# Side-chain substitutions in a minibinder directed at an Oligoflexus nucleotidyltransferase family protein

Target sequence (Oligoflexus nucleotidyltransferase family protein, possibly a single domain): MISALLLAAGQGSRMNYQAKALLSLGHTTFVQHALQQLADAGMDEIILVTGAQRGAVWGAAVQQAADDSVQRPPLREAHNPNYQTGILSSIQTGLQAVHPQSEAVLITLVDLPFLKAEDYRAASDHWRCGDAYTLLRAWSEGQPAHPVIIPLAYFSQIMEQPPSDKGCSFLFKKYPERVRFHEVARGRIDIDTIEDYHAHITS

Starting binder sequence (75 residues): MSEEEKELEEKFPEEIKKARELIREYFGPDIDLSYVFFESENGKLYVIIEVNGILSLYPVSGLEEYLEHDKELFQ

Backbone model:
Amino acid sequence: MISALLLAAGQGSRMNYQAKALLSLGHTTFVQHALQQLADAGMDEIILVTGAQRGAVWGAAVQQAADDSVQRPPLREAHNPNYQTGILSSIQTGLQAVHPQSEAVLITLVDLPFLKAEDYRAASDHWRCGDAYTLLRAWSEGQPAHPVIIPLAYFSQIMEQPPSDKGCSFLFKKYPERVRFHEVARGRIDIDTIEDYHAHITS
Amino acid sequence: MSEEEKELEEKFPEEIKKARELIREYFGPDIDLSYVFFESENGKLYVIIEVNGILSLYPVSGLEEYLEHDKELFQ
Repeated sequence: MISALLLAAGQGSRMNYQAKALLSLGHTTFVQHALQQLADAGMDEIILVTGAQRGAVWGAAVQQAADDSVQRPPLREAHNPNYQTGILSSIQTGLQAVHPQSEAVLITLVDLPFLKAEDYRAASDHWRCGDAYTLLRAWSEGQPAHPVIIPLAYFSQIMEQPPSDKGCSFLFKKYPERVRFHEVARGRIDIDTIEDYHAHITS
Repeated sequence: MSEEEKELEEKFPEEIKKARELIREYFGPDIDLSYVFFESENGKLYVIIEVNGILSLYPVSGLEEYLEHDKELFQ
């Protein structure tokens, strides 16, 4: 059982303080697109971690999930009121909602709209080639990317960390011999600015 | 009971009755729990259940299977 943590708590300070999760992607939003890709990838459950504009983000998620009559993964919302302290607090919030029988979490972000179901499935399949201590880190063009997969063995270490903007990178530094790198061509294309949005979405 | 909830009970009386019985059975009286029903744009009935600040979305069709799967999460 692999649980998806979809981090949707942040607001784009460089995007007029709107939740990135609610940016349009054709007839859908970033959050709705990400949820569809994770469901199509066969994730065993999806935990949506909210923060900014909680009600609107959860509402968009519910609309997407209620429109997919064949989609069966459980969808949960875990709200992080402390989302402004950094991305680690959102990861910690999501871990509290993970099913007790989960073997690992796949961590991804709403502002990565070019990640697709095949990317998430391939990462999950690659992780399953390892053992219960395998850390999987996506890699693109010689740089760290998303998704990452963190097995159950490390959850308590994540929960013990002080606030940070670096997510789970401390685990990759602490256990470099347990890291498997996974190439994802579109794993670093994020939408941070109005220019990014126009360059990648509207053009 | 809200006006919207009354309309749903008129449209889905047996489904909502059964779903309330299942929720009462699985969570018991000691759990701090709230839930709300809604109809999707495709006419399907759903429930959102809140336990300890965590929201879970379930279709009412097949609700028992979802609650059985998730019962360890709420214990």

The site comprised a helical face of the target (R54, W58, V62, A65) with the following loop (A66, D67), a strand (L75, R76, E77), and a helix end and loop running from Q96 to Q101. In the starting design, the binder's third strand paired with the target strand through backbone hydrogen bonds, from binder L55 to target E77 and from binder L57 to target L75. Side chains from the binder's sheet covered target W58, V62 and A66, while its third helix met target R76 and H99 to Q101.

All structures and binding outcomes described here came from structure prediction, and none was measured. At each step, a script made substitutions in the best design so far, called the current lead, and the variant was compared with that lead.

## 1. Y46W

The Y46W substitution was expected to help. Binder Y46, on the second strand, lay against target A66, and tryptophan kept that contact. Nearby, binder S40 gained a hydrogen bond to the backbone of the same alanine. A small target side chain leaves room for a broad ring, so the indole may have covered this patch more fully than tyrosine did. The variant became the current lead.

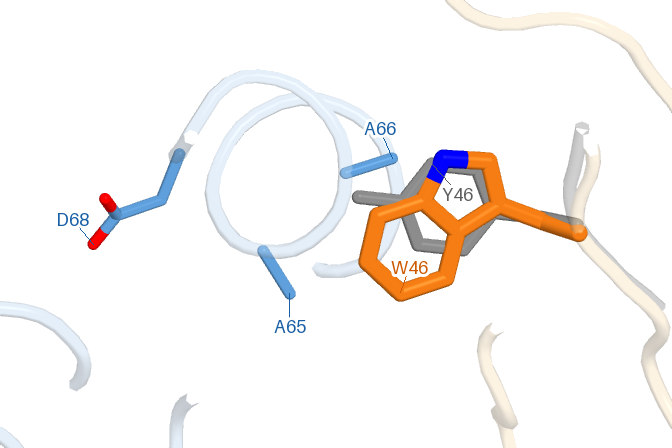
Y46W beside target A65, A66 and D68, with the old side chain in gray, the new one in orange and target residues in blue. In every panel, a dashed line is a polar contact in that particular model; only those that persist from model to model count as bonds in the text.

## 2. L55A+L57Q

With L55A+L57Q, the modelled interface deteriorated sharply, and the binder could no longer be placed reliably. Both leucines belonged to the binder's pairing strand. L55 had rested against target W58 and E77, and L57 against target W58 and V62. Shortening one and making the other polar probably stripped away the hydrophobic cover beside the backbone hydrogen bonds, although their separate effects were not resolved. The lead was unchanged.

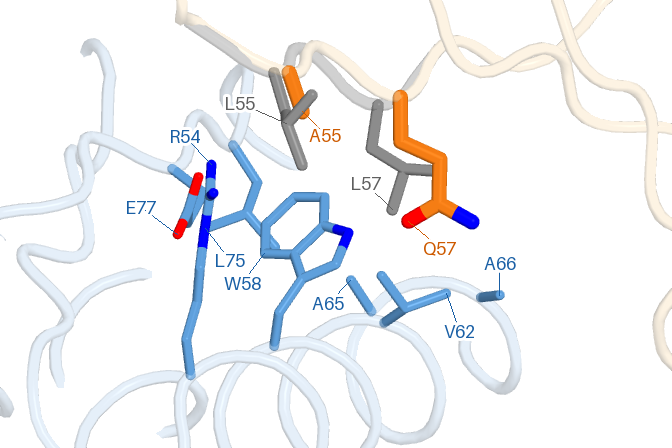
L55A+L57Q overlaid on the earlier design's pose, near target W58, V62, L75 and E77.

## 3. S56M+L57F

S56M+L57F was expected to hurt badly, and it yielded no dependable model of the complex. Binder S56 had only grazed target L75 and R76, whereas binder L57 sat against the target helix. Phenylalanine preserved hydrophobic character, which suggests a problem of shape: the rigid ring, the longer methionine or both may have crowded the paired strands. Neither substitution was kept.

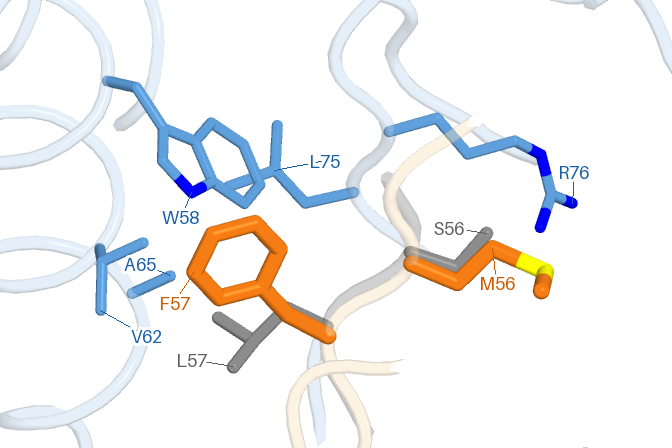
S56M+L57F superimposed on the earlier design's pose, with target W58, V62, A65, L75 and R76.

## 4. E41A+I54K

The modelled interface deteriorated severely after E41A+I54K, leaving the binder's position uncertain. E41, in a binder loop, had been close to the similarly charged target D67, so removing its charge might have relieved some repulsion. Binder I54, however, had made nonpolar contact with target R76 and A97. Placing a lysine beside that arginine was the likelier cause, though it was not tested alone. The pair was discarded.

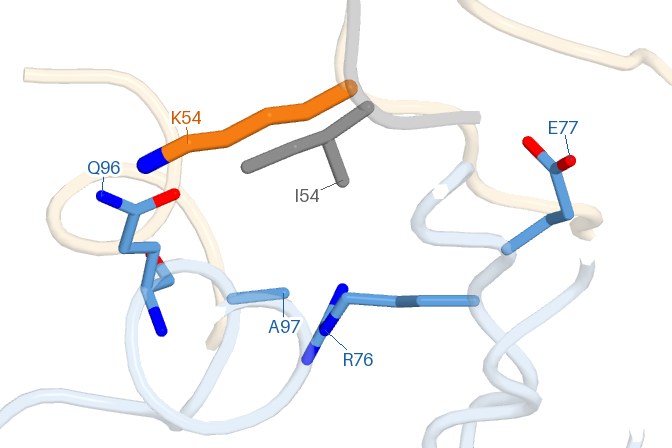
I54K overlaid on the earlier design's pose, among target R76, E77, Q96 and A97.

## 5. Y66R+H69A

Y66R+H69A, both in the binder's third helix, improved the modelled interface. Tyrosine had brushed target Q71 and R72, and arginine remained only marginally in touch with R72. Alanine preserved the hydrogen bond from the binder backbone at position 69 to target H99, a bond that did not require the histidine ring.

Most changes occurred elsewhere. Binder K44 formed a salt bridge with target D68, binder W46 reached target D67 and D68, and binder E41 moved clear of D67. Binder S40 lost its hydrogen bond, and binder L57 lost contact with target W58. A small shift of the whole binder may explain the gain, which could not be assigned to either substitution. Both were carried forward.

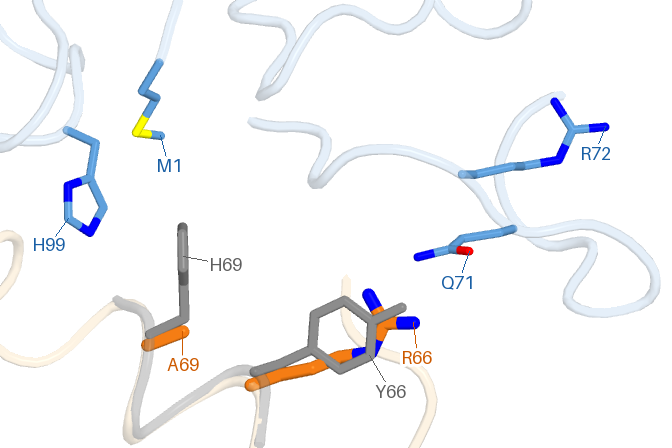
Y66R+H69A shown with target M1, Q71, R72 and H99.

## 6. G53A+D70S

G53A+D70S was expected to hurt considerably. In the binder loop, alanine at 53 was as loosely associated with target R54 and E77 as glycine had been. In the third helix, D70 had formed a salt bridge with target R76, and serine only skimmed R76 and H99. Binder S56 gained contact with R76, but binder K44 and W46 lost their contacts with the target's D67 and D68 loop.

Leaving the arginine without its acidic partner was a plausible cause, although replacing glycine may also have strained the loop. The current lead was retained.

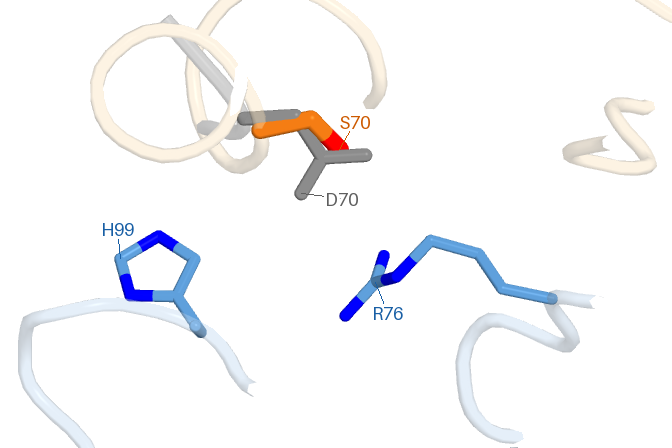
D70S next to target R76 and H99.

## 7. L57W+L73V

A large deterioration of the modelled interface followed L57W+L73V, with no trustworthy placement of the binder. In the current lead, binder L57 lay against target A65 and A66, and binder L73, in the third helix, against target R76, H99 and P100. Tryptophan may have been too bulky for the first site, and valine too short for the second. The variant was dropped.

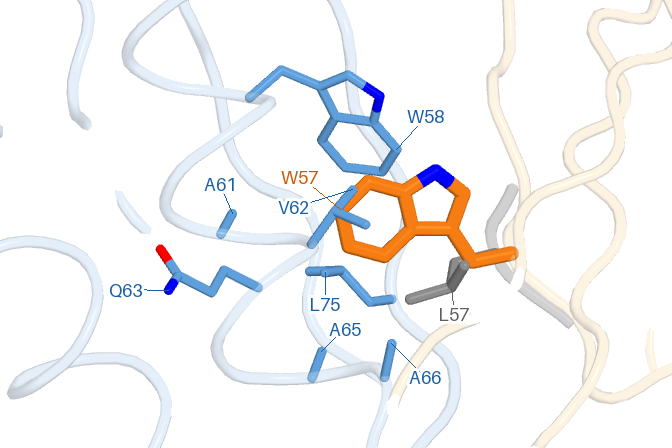
L57W superimposed on the earlier design's pose, near target W58, V62, A65, A66 and L75.

## 8. I48M+L55D

The I48M+L55D pair was expected to hurt substantially. On the binder's second strand, methionine kept the contact of I48 with target W58 and extended to V62. Aspartate at 55 still touched W58, gained a hydrogen bond to it and kept the backbone bond to target E77, but it brought a negative charge close to that glutamate. Binder W46 lost contact with target D67 and D68, and binder L57 with target A65.

Charge repulsion and the cost of partly burying a carboxylate may have outweighed the new contacts, though methionine could also have contributed. The lead stayed as it was.

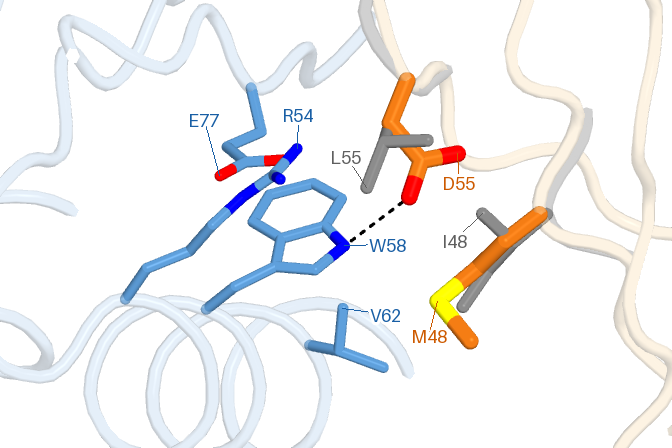
I48M+L55D with target R54, W58, V62 and E77.

## 9. S40N+I54V

After S40N+I54V, the modelled interface deteriorated markedly. Asparagine on the binder's first strand exchanged the serine's packing against target A66 for a hydrogen bond to its backbone. Valine at 54 still met target R76 and A97. At target D68, binder W46 gained a hydrogen bond while binder K44 lost its salt bridge. The smaller valine may have fitted less snugly, but these modest changes did not explain so large a decline. Neither substitution was adopted.

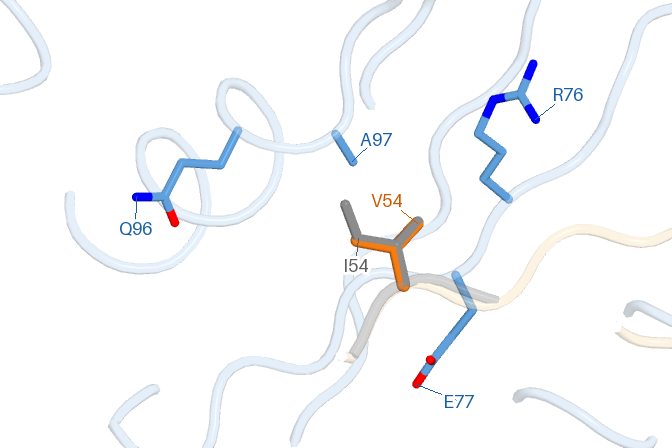
I54V beside target R76, E77, Q96 and A97.

## 10. L57Y+R66K

L57Y+R66K was expected to hurt greatly, and no credible bound arrangement emerged. Binder R66 had scarcely reached target R72, and lysine conserved its charge. The tyrosine was therefore the more probable cause. Like phenylalanine and tryptophan, it put a ring where leucine had fitted between the target's helix and strand. The variant was set aside.

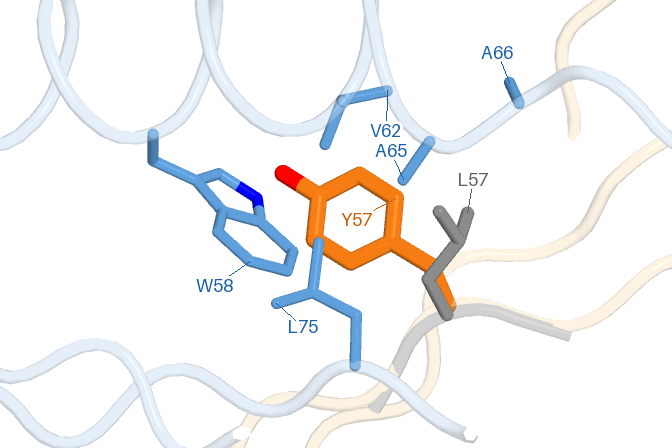
L57Y overlaid on the earlier design's pose, with target W58, V62, A65, A66 and L75.

## 11. L57K

L57K alone caused the modelled interface to deteriorate drastically, and the binder had no well-defined position. Leucine had contacted target A65 and A66 while its backbone bonded to target L75. These nonpolar neighbours offered nothing to compensate a lysine's charge. This step isolated position 57, showing that one change there could undo the predicted complex. The lead kept its leucine.

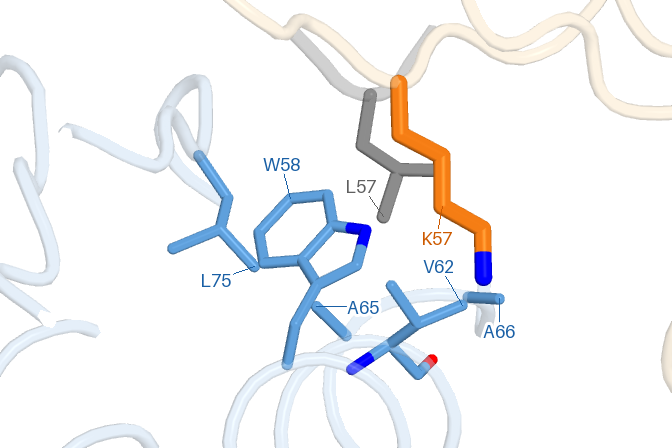
L57K superimposed on the earlier design's pose, near target W58, V62, A65, A66 and L75.

## 12. L55R+S56T

L55R+S56T, at adjacent positions on the binder's pairing strand, was expected to help. Arginine retained the leucine's contacts with target W58 and E77, including the backbone hydrogen bond, and added a salt bridge to E77, at the price of approaching the positive target R54. Threonine kept the hydrogen bond that S56 made to target R76 in the current lead and also nestled against that residue. Binder K44 and W46 lost their contacts with target D68, and binder L57 with target A66.

Arginine's long aliphatic stem probably stood in for leucine while its tip complemented the glutamate, the reverse of the aspartate in step 8. Threonine also generally suits strands, so either substitution could have contributed. Both entered the current lead.

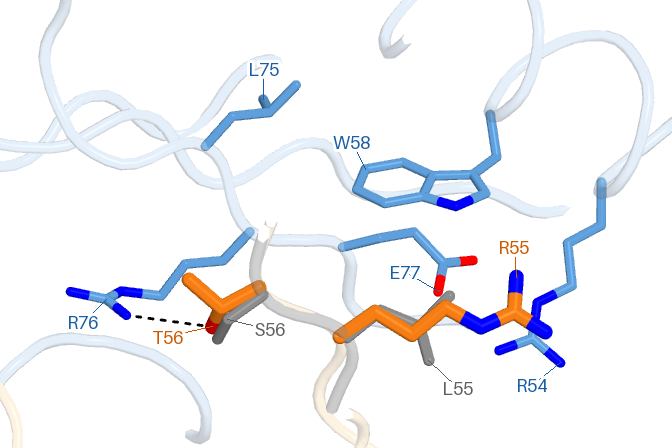
L55R+S56T with target R54, W58, L75, R76 and E77.

## 13. F38M

F38M left the modelled interface about as good as before. On the binder's first strand, phenylalanine had covered target V62 and A66, and methionine reached only V62. Binder L57 regained contact with A66, and binder E41 formed a hydrogen bond to target Q63, which may have offset the loss. An aromatic ring thus seemed dispensable here, but without an advantage the substitution was not kept.

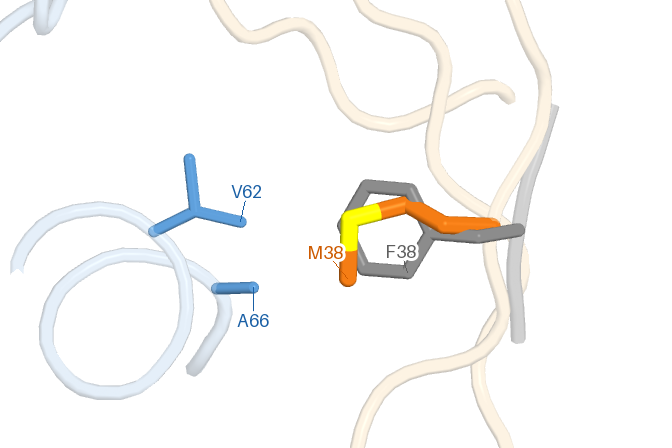
F38M beside target V62 and A66.

## 14. V51A+P59R

V51A+P59R was expected to make little difference. Neither binder position, on the second and third strands respectively, made a persistent contact with the target before or after substitution, which was consistent with the neutral result. The only addition was a contact between binder R66 and target P74. The current lead stood.

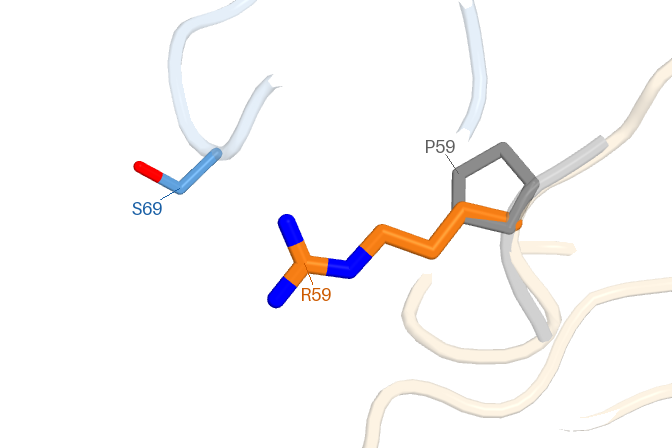
P59R shown with target S69.

## 15. R55W+L57V

With R55W+L57V, the modelled interface deteriorated steeply, although both backbone bonds to the target strand survived. Tryptophan at 55 contacted target W58 and E77 and removed the like charge near target R54, but it gave up the salt bridge to E77. Valine at 57 touched target W58 in place of A65, and binder I48 lost its contact with W58.

New contacts from binder E41 to target Q63, and from binder K44 and W46 to target D68, did not compensate. The lost salt bridge and the rearranged packing around W58 were both plausible causes. The variant was not carried forward.

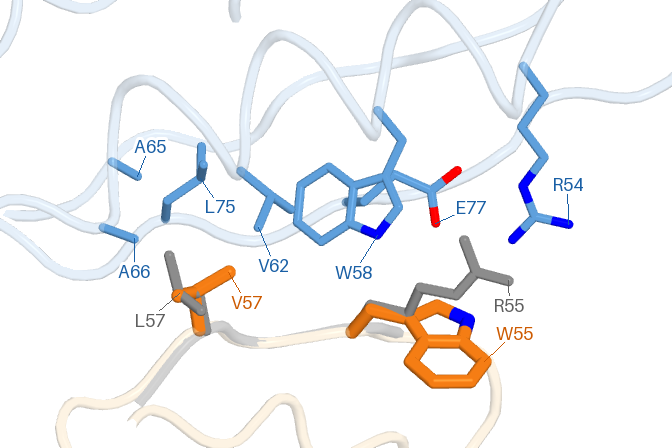
R55W+L57V among target R54, W58, V62, A65, A66, L75 and E77.

## 16. R55I+Y58R

R55I+Y58R was expected to hurt severely, and the prediction failed to settle on a convincing complex. Isoleucine could not reproduce the salt bridge from binder R55 to target E77. Because leucine had been tolerated there, that loss alone seemed an insufficient explanation. Binder Y58 had only lightly touched target R76, but arginine at 58 may have repelled it or disturbed the binder's own packing. Both substitutions were discarded.

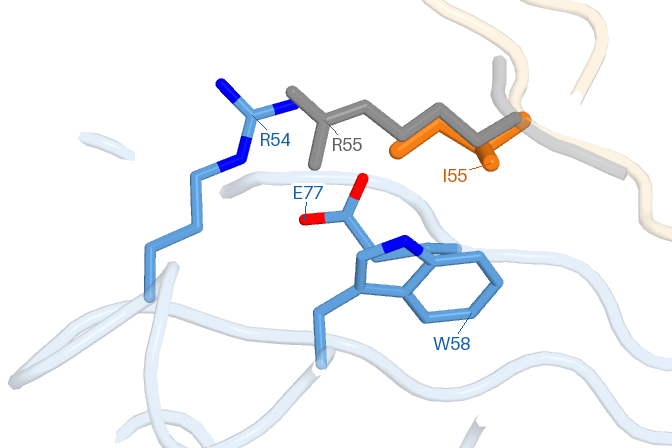
R55I overlaid on the earlier design's pose, with target R54, W58 and E77.

## 17. E10K+L33V

The modelled interface was essentially unchanged in quality by E10K+L33V. These binder positions, in the first helix and first strand, had no lasting contact with the target in either design. Binder K44 recovered its salt bridge with target D68 and binder L57 its contact with target A66, without evident benefit. The current lead was retained.

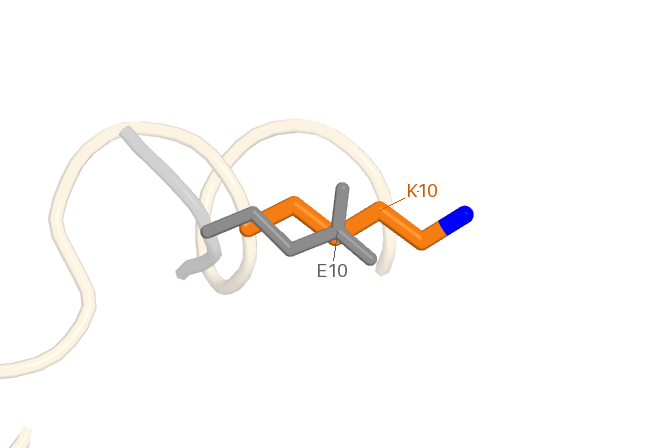
E10K, with no target residue close enough to be drawn.

## Final design and preferences of the site

The best design overall was the lead from step 12, carrying Y46W+L55R+S56T+Y66R+H69A. It was predicted to be far better than the starting design, and its interface was modelled with confidence.

Final binder sequence: MSEEEKELEEKFPEEIKKARELIREYFGPDIDLSYVFFESENGKLWVIIEVNGIRTLYPVSGLEERLEADKELFQ

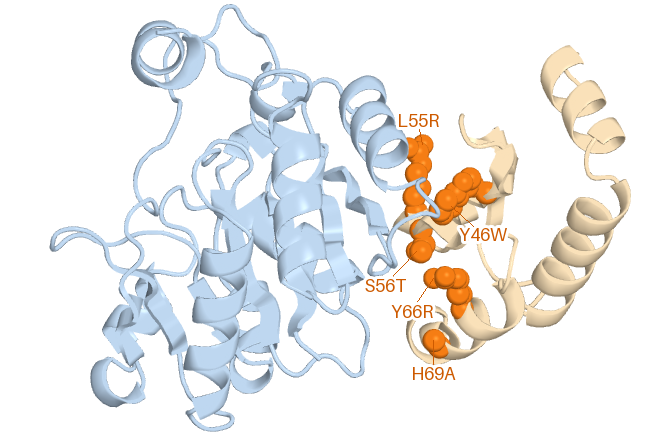
The final complex, with the target in pale blue, the binder in pale orange and side chains that differ from the start as orange spheres.

The predictions favored a binder strand paired with target L75 and E77 through the backbone of positions 57 and 55. Leucine was preferred at binder position 57: every variant with a polar, charged, aromatic or smaller residue there fared much worse, although only lysine was tested alone. At 55, the favored side chain could lie against target W58 and ideally offer a positive charge to E77, as arginine did in combination with T56.

Around this strand, the models favored nonpolar cover for target W58, V62 and A66, supplied by binder I48, W46 and F38, with methionine tolerated at 38. Target R76 was best served by binder I54 and L73 for packing, T56 for a hydrogen bond and D70 for a salt bridge. The target's H99 to Q101 loop was held by the backbone of binder A69 and by E72 and L73. Contacts with target D68 came and went without tracking the outcome.

With the caution that most substitutions came in pairs, the predictions argued against replacing binder L57, placing an acid beside target E77, adding positive charge near target R76, removing that arginine's acidic partner, or shortening the hydrophobic side chains around it.